Design review of a minibinder against an SRPBCC family protein from Nocardiaceae

The target is an SRPBCC family protein from Nocardiaceae, with this sequence: MATLTTMPKWFELQPCDESFLSTAPMINRFSVELPVSSETAWLEMTQAGALSWCTFITGSRYLTPQPLGVGTVRELSMMPSSIKAKEHYFLWDETPNNHYHNTFYVSELTAPGLHRFAEDVLIEQLSAGSRLTWTFAIEPKPGFRAPLRFGSAIITNALRRTVKETKTYFDGLSARSHN

The binder starts as: RNKLPPNLDPREAVKHAFLVYDIYRALGLITLDEFYNIIMSFLDDMLALAAGESDDGDIDPDQVDVVVYTREQLAEIKRLMREETARQRREQAQ

Predicted complex (target, then binder):
């Protein structure tokens, strides 16, 4: 018996390297201080199911086996309609008591319009807590450049909300650990 | 050179937003109501920031390549969004 199913279309994006984080036509970089150690922030940000505290994230899972590092692939699911992205990590640096750092580019997305997309997460140890610096680098396909001027305002605010929700998550985590 | 084109005025912004909506709708990625609610939610965030009513003060934007709209422009975009969404609803009901 045949079953009707929805099969998503996957759109390819182009790989990029770290230079894209400074040359992309749209760059959003946000910094926030977290009331948890850099190690705690790193573990929460890289766990399976990470980002579940974000309103737009409906799923997060690793497609490649442990250990996590360069060559890791994560599948992220987002609203609306469970849009999916494959995130390929090409930088992964763990320096305990100092900083943690990863970078990925998106290789495939179930929504059209993007040529390249990368994220960089830097978590630095502070004397009390840590600092998260999160960079989003975005390049539209040529036919999407004009819509992206308005869409960049929307995207920037979506990214700001994501960073705020992450800060709120760690504030809540820290408060539960203090009596 | 690799920069995005100049700022779109509110009418052009809404026109381009609905061109993207049409593509996404055809692919089954978004409904009209989802699209409208998402856009209006972010416009409200931007209005709150412009009015100094946001609690986002702990977040430092180190670098942001983004179009800045005035409060008047954001209000006009919201008005145009409501008008075009109402028009689309009438067409889809026929």
């Amino acid at each position: 018996m045949a079953t009707l199913t929805t099969m998503p279309k996957w759109f390819e994006l182009q790989p990029c390297d770290e230079s894209f984080l400074s040359t992309a036509p749209m760059i959003n970089r946000f910094s926030v201080e977290l009331p948890v150690s850099s190690e705690t922030a790193w573990l929460e940000m890289t766990q399976a199911g990470a980002l579940s505290w974000c309103t737009f994230i409906t799923g997060s899972r690793y497609l490649t086996p442990q250990p996590l590092g360069v060559g890791t692939v994560r599948e992220l699911s987002m609203m609306p309609s469970s849009i999916k992205a494959k995130e390929h990590y090409f930088l992964w640096d763990e320096t305990p008591n100092n900083h943690y750092h990863n970078t990925f580019y998106v290789s495939e997305l179930t929504a059209p319009g993007l040529h390249r997309f990368a994220e960089d997460v830097l978590i630095e140890q502070l004397s009390a807590g840590s600092r998260l610096t999160w960079t989003f680098a975005i390049e539209p396909k040529p036919g999407f450049r004009a819509p992206l001027r308005f869409g960049s305002a929307i995207i920037t605010n979506a990214l700001r909300r994501t960073v705020k929700e992450t800060k709120t998550y760690f504030d809540g985590l820290s408060a539960r650990s203090h009596n | 050179r690799n920069k995005l084109p100049p700022n779109l005025d509110p009418r052009e912004a809404v026109k381009h937003a609905f061109l993207v909506y049409d593509i996404y709708r055809a692919l089954g990625l978004i409904t009209l109501d989802e699209f409208y609610n998402i856009i209006m939610s972010f416009l409200d965030d931007m209005l709150a920031l412009a009015a100094g009513e946001s609690d986002d003060g702990d977040i430092d934007p180190d670098q942001v390549d983004v179009v800045v709209y005035t409060r008047e422009q954001l209000a006009e975009i919201k008005r145009l969004m409501r008008e075009e969404t109402a028009r689309q609803r009438r067409e889809q009901a026929q």

All structures and binding outcomes here are a computer model's predictions, not measurements.

Trial 1 puts phenylalanine in place of Leu29, a binder loop residue that rests on the target's Ala111 and makes a backbone hydrogen bond to its Ser81. The design ranks far lower than the start, which remains the current lead. The ring keeps both contacts and adds the target's Thr110 and Pro112. These contacts do not explain the drop, though the site may fit a rigid ring poorly.

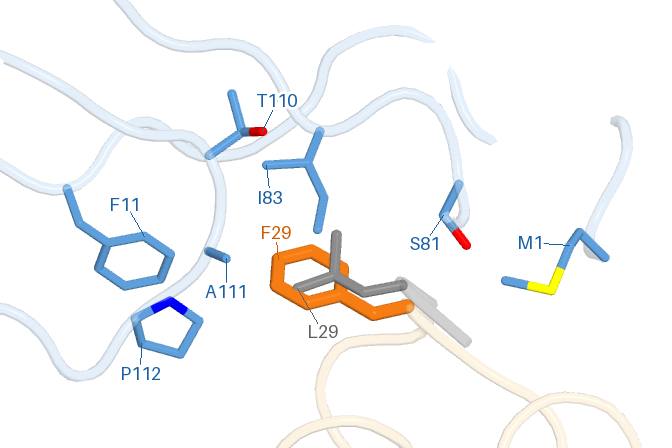
Phenylalanine (orange) in place of Leu29 (gray), with target residues in blue, including Ser81, Thr110, Ala111 and Pro112. The close-ups each come from a single predicted structure, whose polar contacts are dashed; the text counts only contacts that most of the models share.

Trial 2 puts aspartate in place of Pro61, which lies in the binder's strand against the target's Phe30. The change is predicted to be advantageous, and this becomes the current lead. Asp61 keeps that contact and forms a salt bridge with the target's Arg160, while binder Val64 gains backbone pairing with target Ile27. Both the charge pair and release from proline's backbone constraint may help.

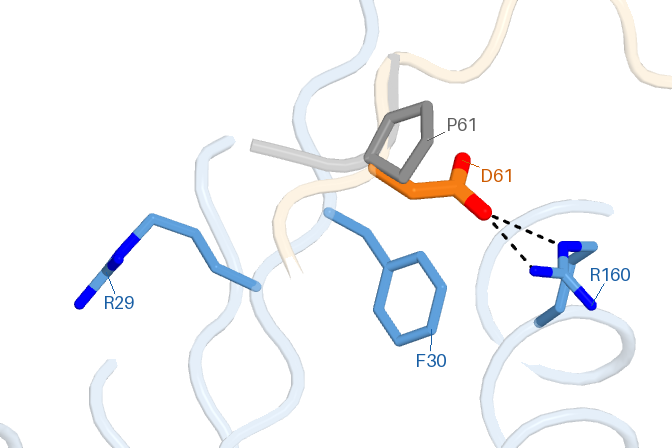
Aspartate in place of Pro61, with the target's Arg29, Phe30 and Arg160.

Trial 3 has histidine in place of Asn2 and methionine in place of His16. The loop asparagine touches the target's Pro25 and hydrogen bonds to its Glu139 and Arg145; His16, in the first helix, meets target Pro147. The ranking is essentially unchanged, and neither is kept. His2 touches only Arg145 and Met16 adds target Ala146, suggesting that the asparagine's hydrogen bonds matter little.

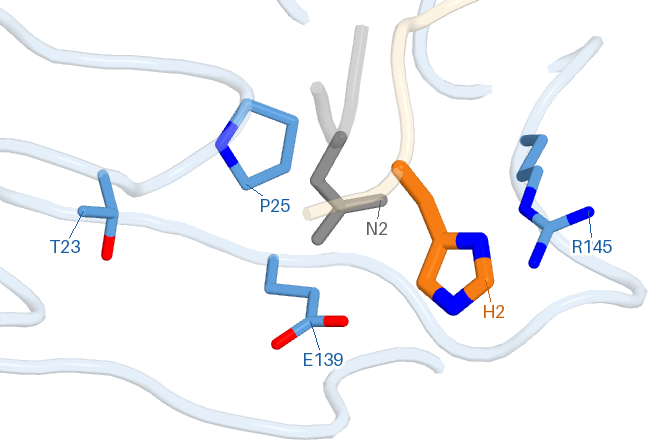
Histidine in place of Asn2, with the target's Pro25, Glu139 and Arg145.

Trial 4 tests glutamine in place of Asp55, a loop residue salt-bridged to the target's Lys164, and histidine in place of Asp60, a strand residue paired with target Ser31. The pair is predicted to be tolerated but is not carried forward. Gln55 only grazes the lysine, so that bridge looks dispensable. His60 preserves the pairing, which runs through backbone atoms.

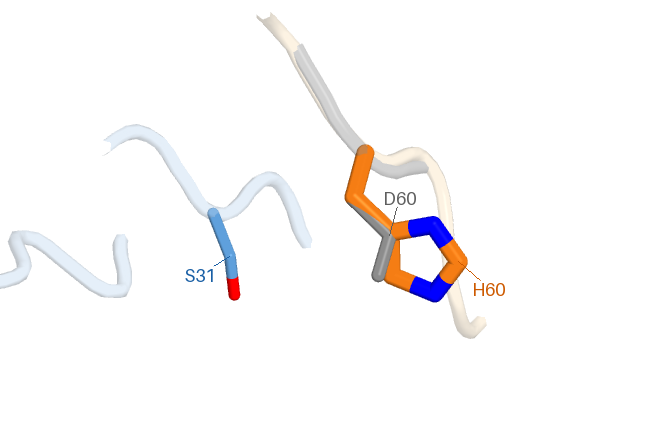
Histidine in place of Asp60, with the target's Ser31.

Trial 5 puts phenylalanine in place of Asp58, a loop residue with only marginal contact to the target's Ser31, Val32 and Lys167. It ranks level with the current lead, which stays. The ring lies against the target's Phe30, Val32, Arg160, Val163 and Lys164, but binder Ile59 loses the last two. One hydrophobic side chain may simply be displacing another.

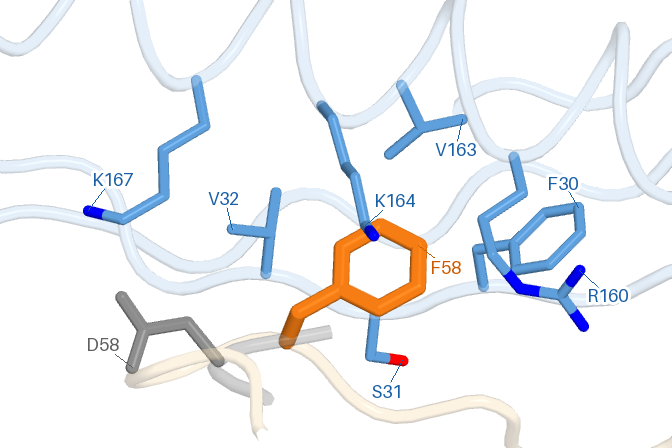
Phenylalanine in place of Asp58, with target residues including Phe30, Val32, Val163 and Lys164.

Trial 6 combines tyrosine in place of Asp55 with glutamine in place of Asp65. These loop aspartates form salt bridges with the target's Lys164 and Arg149, respectively. The combination is predicted to be damaging and is dropped. Tyr55 leans on the lysine, Gln65 finds no stable partner, and binder Val64 loses its pairing with target Ile27. Since Asp55 was replaceable in trial 4, tyrosine's bulk or the disturbed strand end seems the likelier cause.

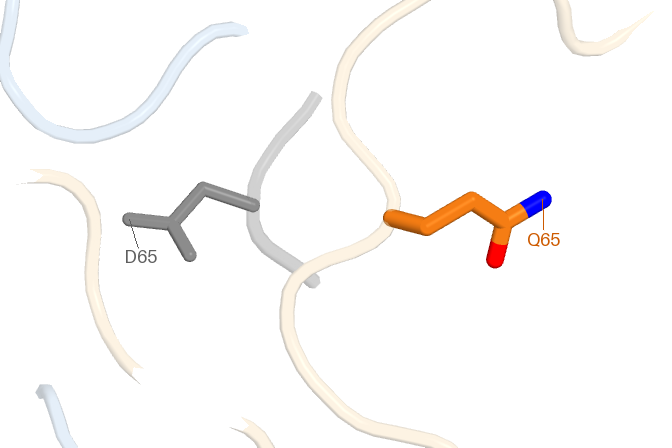
Glutamine in place of Asp65, with the old binder laid onto the new pose and no target residue near enough to draw.

Trial 7 uses glutamate in place of Pro6, a loop residue skimming the target's Arg149, and tryptophan in place of Met46, which meets target Ala153 and Asn157 from the second helix. The result ranks lower and is set aside. Both new residues keep the old contacts, but elsewhere binder Leu8 leaves Arg149 and binder Asp56 loses a salt bridge to target Arg160. A bulky ring or a looser loop could be responsible.

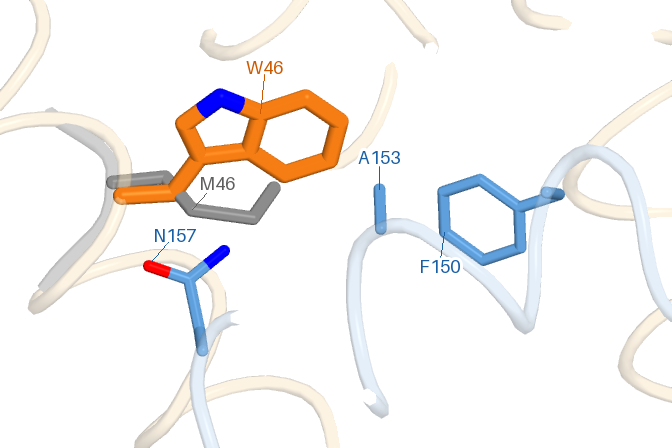
Tryptophan in place of Met46, with the target's Phe150, Ala153 and Asn157.

Trial 8 puts leucine in place of Ile59 and serine in place of Asp61. The loop isoleucine covers the target's Phe30, Val163 and Lys164, and the aspartate bridges to its Arg160. The changes are predicted to be neutral and are not adopted. Leu59 adds contact with Arg160, while Ser61 holds Phe30 without the bridge. Trial 2 may therefore owe more to removing proline than to adding charge, unless leucine compensates here.

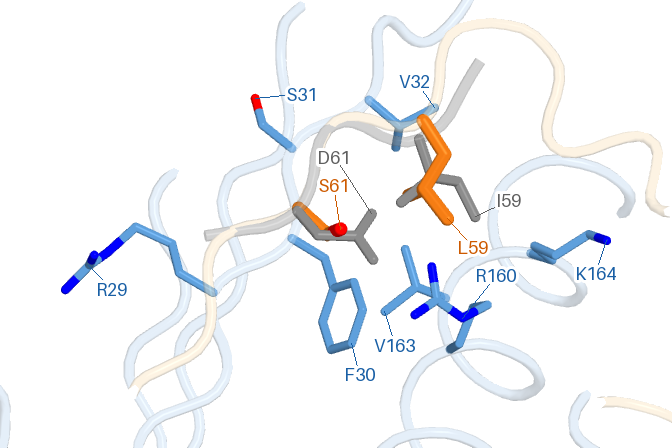
Leucine in place of Ile59 and serine in place of Asp61, with target residues including Phe30, Arg160 and Val163.

Trial 9 has isoleucine in place of Pro5, a loop residue against the target's Arg145, Ala146 and Arg149, and leucine in place of Phe42, which reaches from the second helix to target Phe56, Ile154, Asn157, Ala158 and Arg161. This design ranks higher and becomes the current lead. Leu42 keeps every partner but Arg161. Ile5 only brushes target Ser152, while binder Pro6 and Asn7 gain backbone hydrogen bonds to Arg149. The benefit could come from leucine's fit, the rearranged loop or both.

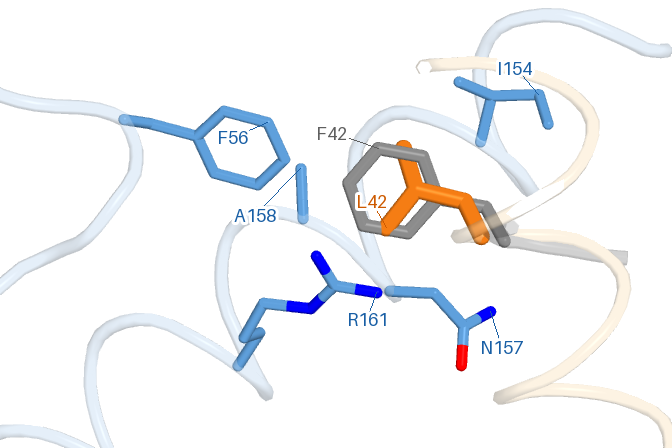
Leucine in place of Phe42, with the target's Phe56, Ile154, Asn157, Ala158 and Arg161.

Trial 10 tests isoleucine in place of Val67 and methionine in place of Tyr69. Both loop residues touch the target's Ala153, and the tyrosine also meets its Phe150. The ranking hardly moves, so the current lead stands. Ile67 shifts to target Arg149 and Met69 retains Phe150, which suggests that this contact needs no aromatic side chain.

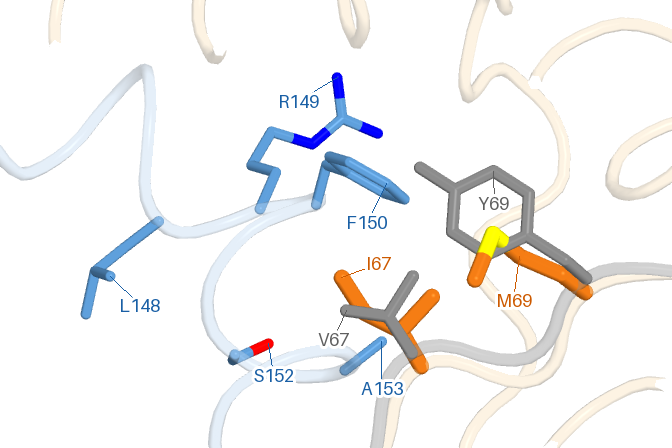
Isoleucine in place of Val67 and methionine in place of Tyr69, with target residues including Arg149, Phe150 and Ala153.

Trial 11 puts glutamate in place of Asp62, which holds the target's Arg29 by strand pairing and a salt bridge, and asparagine in place of Asp65, which now touches target Met26 and hydrogen bonds to target Ile27. Together they are predicted to be advantageous, and both enter the current lead. Glu62 keeps both bonds, while Asn65 hydrogen bonds to the backbone of target Pro25. Binder Leu8 and Glu12 also gain contact with target Phe150. The binder may be better seated, though neither change is isolated.

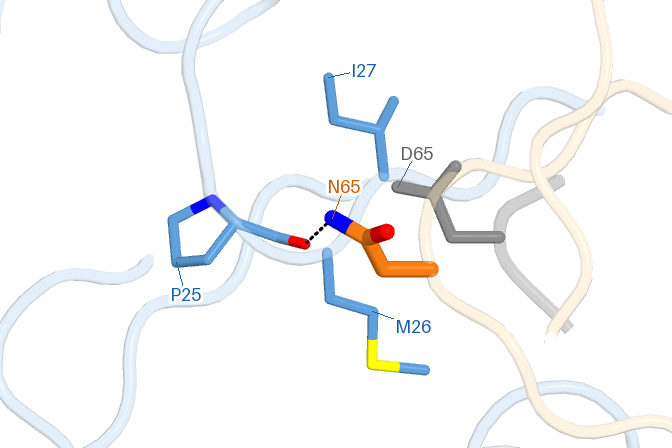
Asparagine in place of Asp65, with the target's Pro25, Met26 and Ile27.

Trial 12 pairs tyrosine in place of Ala13, which faces the target's Phe150 from the first helix, with aspartate in place of Met46, which lies on target Ala153 and Asn157. The design ranks lower and is discarded. Tyr13 reaches target Ile154 as binder Ile39 loses it, and Asp46 trades its packing for a hydrogen bond to Asn157. A charge on a partly nonpolar surface is a plausible cost, as is crowding by tyrosine.

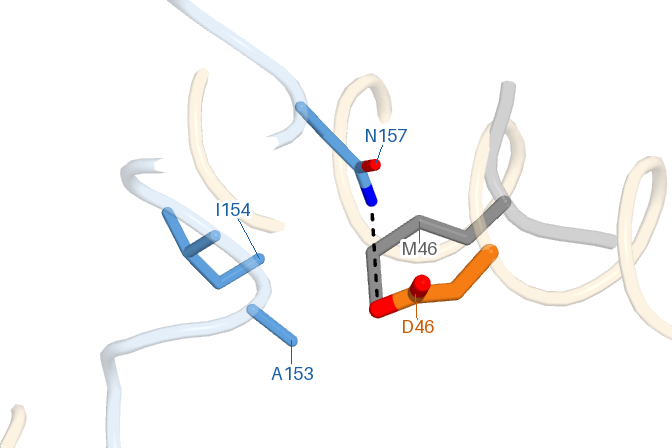
Aspartate in place of Met46, with the target's Ala153, Ile154 and Asn157.

Trial 13 tests leucine in place of Met46 alone, over the same target residues, Ala153 and Asn157. It is predicted to be tolerated, and methionine stays. Leucine retains both contacts, consistent with a preference here for a medium-sized hydrophobic side chain.

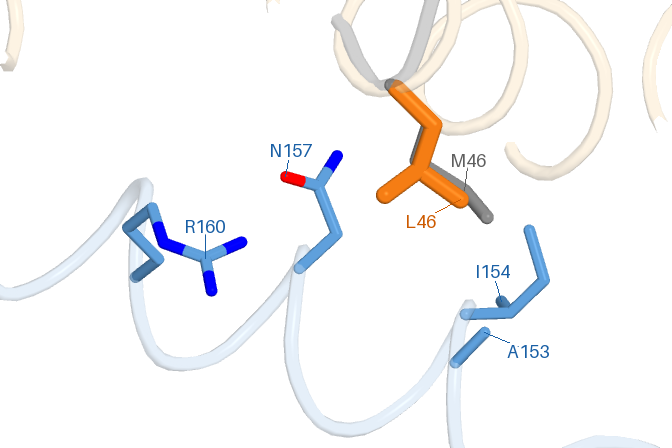
Leucine in place of Met46, with the target's Ala153, Ile154, Asn157 and Arg160.

Trial 14 has tyrosine in place of Leu8, a loop residue on the target's Arg149 and Phe150, and phenylalanine in place of Ile38, a second-helix residue on its Phe56 and Pro80. It ranks alongside the current lead without replacing it. Tyr8 keeps only Phe150, Phe38 adds target Ile154, and binder Tyr24 loses its hydrogen bond to target Pro112. The gains and losses may cancel.

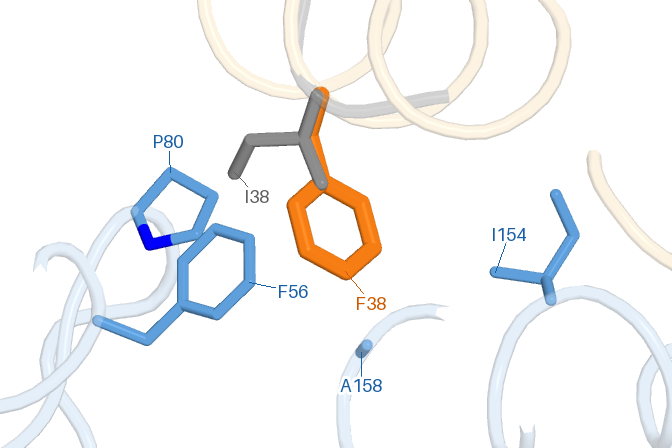
Phenylalanine in place of Ile38, with the target's Phe56, Pro80, Ile154 and Ala158.

Trial 15 puts phenylalanine in place of Tyr24 and threonine in place of Val64. The first-helix tyrosine covers the target's Ala111 and Pro112 and hydrogen bonds to the latter's backbone; the strand valine lies against target Ile27. No clear difference is predicted, and neither change is kept. Phe24 retains the packing without the bond, while Thr64 retains only backbone pairing. The ring and the pairing probably matter more than what is lost.

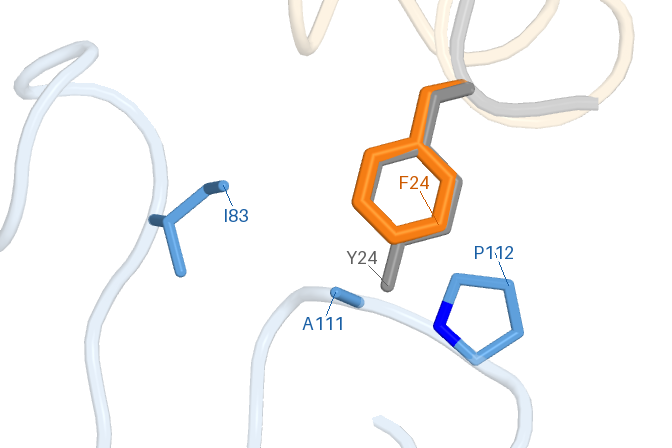
Phenylalanine in place of Tyr24, with the target's Ile83, Ala111 and Pro112.

Trial 16 uses phenylalanine in place of Gln63 and tyrosine in place of Val64, strand residues touching the target's Thr156 and Ile27, respectively. The pair is predicted to be tolerated, leaving the current lead as it is. Phe63 adds target Asn28 and Phe30, and Tyr64 adds target Pro25 with its pairing intact. The strand apparently has room for rings but gains little from them.

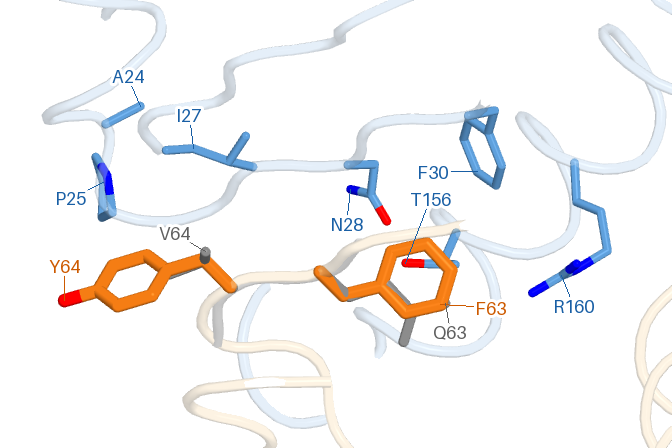
Phenylalanine in place of Gln63 and tyrosine in place of Val64, with target residues including Pro25, Ile27, Phe30 and Thr156.

Trial 17 puts valine in place of Ile59, now resting on the target's Phe30, Val32, Val163 and Lys164. The ranking holds steady, and isoleucine is retained. Valine exchanges Val163 for target Arg160 and pairs with the backbone of target Ser31, which may offset its smaller size.

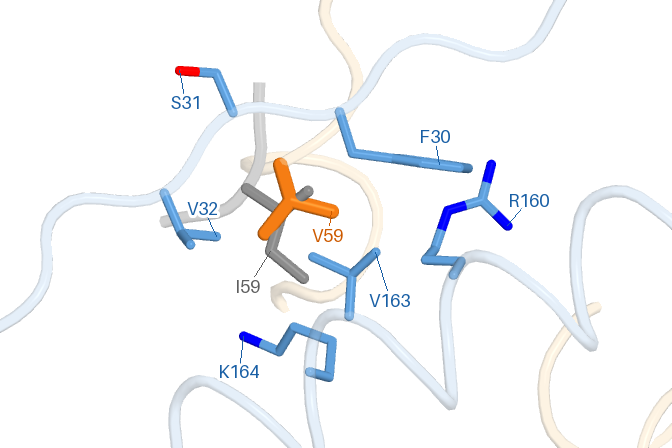
Valine in place of Ile59, with target residues including Phe30, Ser31, Val32 and Arg160.

Trial 18 combines valine in place of Leu8, which touches the target's Arg149 and Phe150, with glutamate in place of Asp45, a second-helix residue salt-bridged to target Arg161. The design ranks about the same and is not adopted. Val8 keeps only Phe150, while Glu45 preserves the bridge and adds a hydrogen bond to target Asn157. Either acid seems to serve.

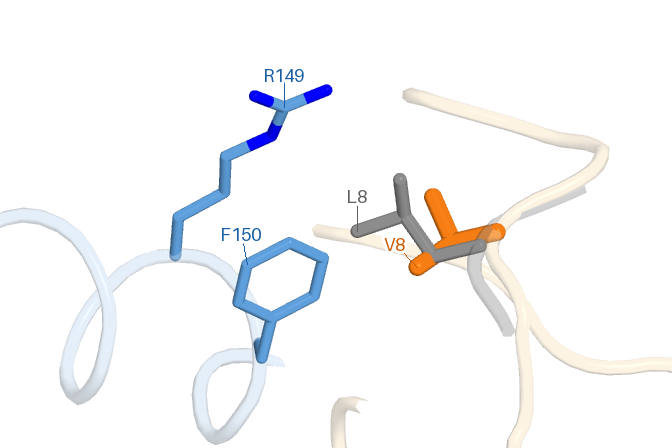
Valine in place of Leu8, with the target's Arg149 and Phe150.

The best design overall comes from trial 11 and ranks far higher than the start, with a confidently predicted interface. It carries Ile5, Leu42, Asp61, Glu62 and Asn65: RNKLIPNLDPREAVKHAFLVYDIYRALGLITLDEFYNIIMSLLDDMLALAAGESDDGDIDDEQVNVVVYTREQLAEIKRLMREETARQRREQAQ

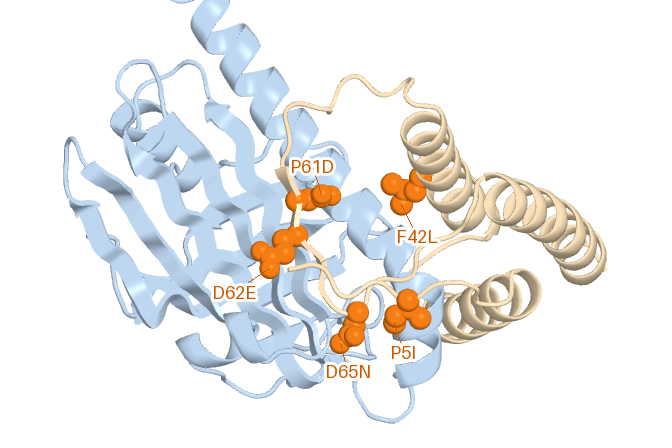
The final complex, with the target pale blue, the binder pale orange and side chains that differ from the start as orange spheres.

The predictions favor a binder that combines backbone pairing with hydrophobic packing. Binder positions 60, 62 and 64 pair with the target's Ser31, Arg29 and Ile27. The favored version of this segment has aspartate rather than proline at 61, though its charge may be optional, and glutamate at 62 together with asparagine at 65. Isoleucine, leucine or valine at 59 covers the target's Phe30.

On the binder's helices, the predictions favor medium-sized hydrophobic side chains at 42 and 46, facing the target helix from Ala153 to Ala158, although the support for Leu42 is shared with Ile5. The top-ranked designs also keep a ring at 24 against target Pro112, an acid at 45 for target Arg161, and packing around target Phe150. The clearest thing to avoid is phenylalanine at binder position 29, where leucine is preferred. Tryptophan or aspartate at 46 and tyrosine at 55 with glutamine at 65 are also suspect, though each was tested only in a double change. Adding aromatic bulk for extra contact brings no predicted gain in any trial.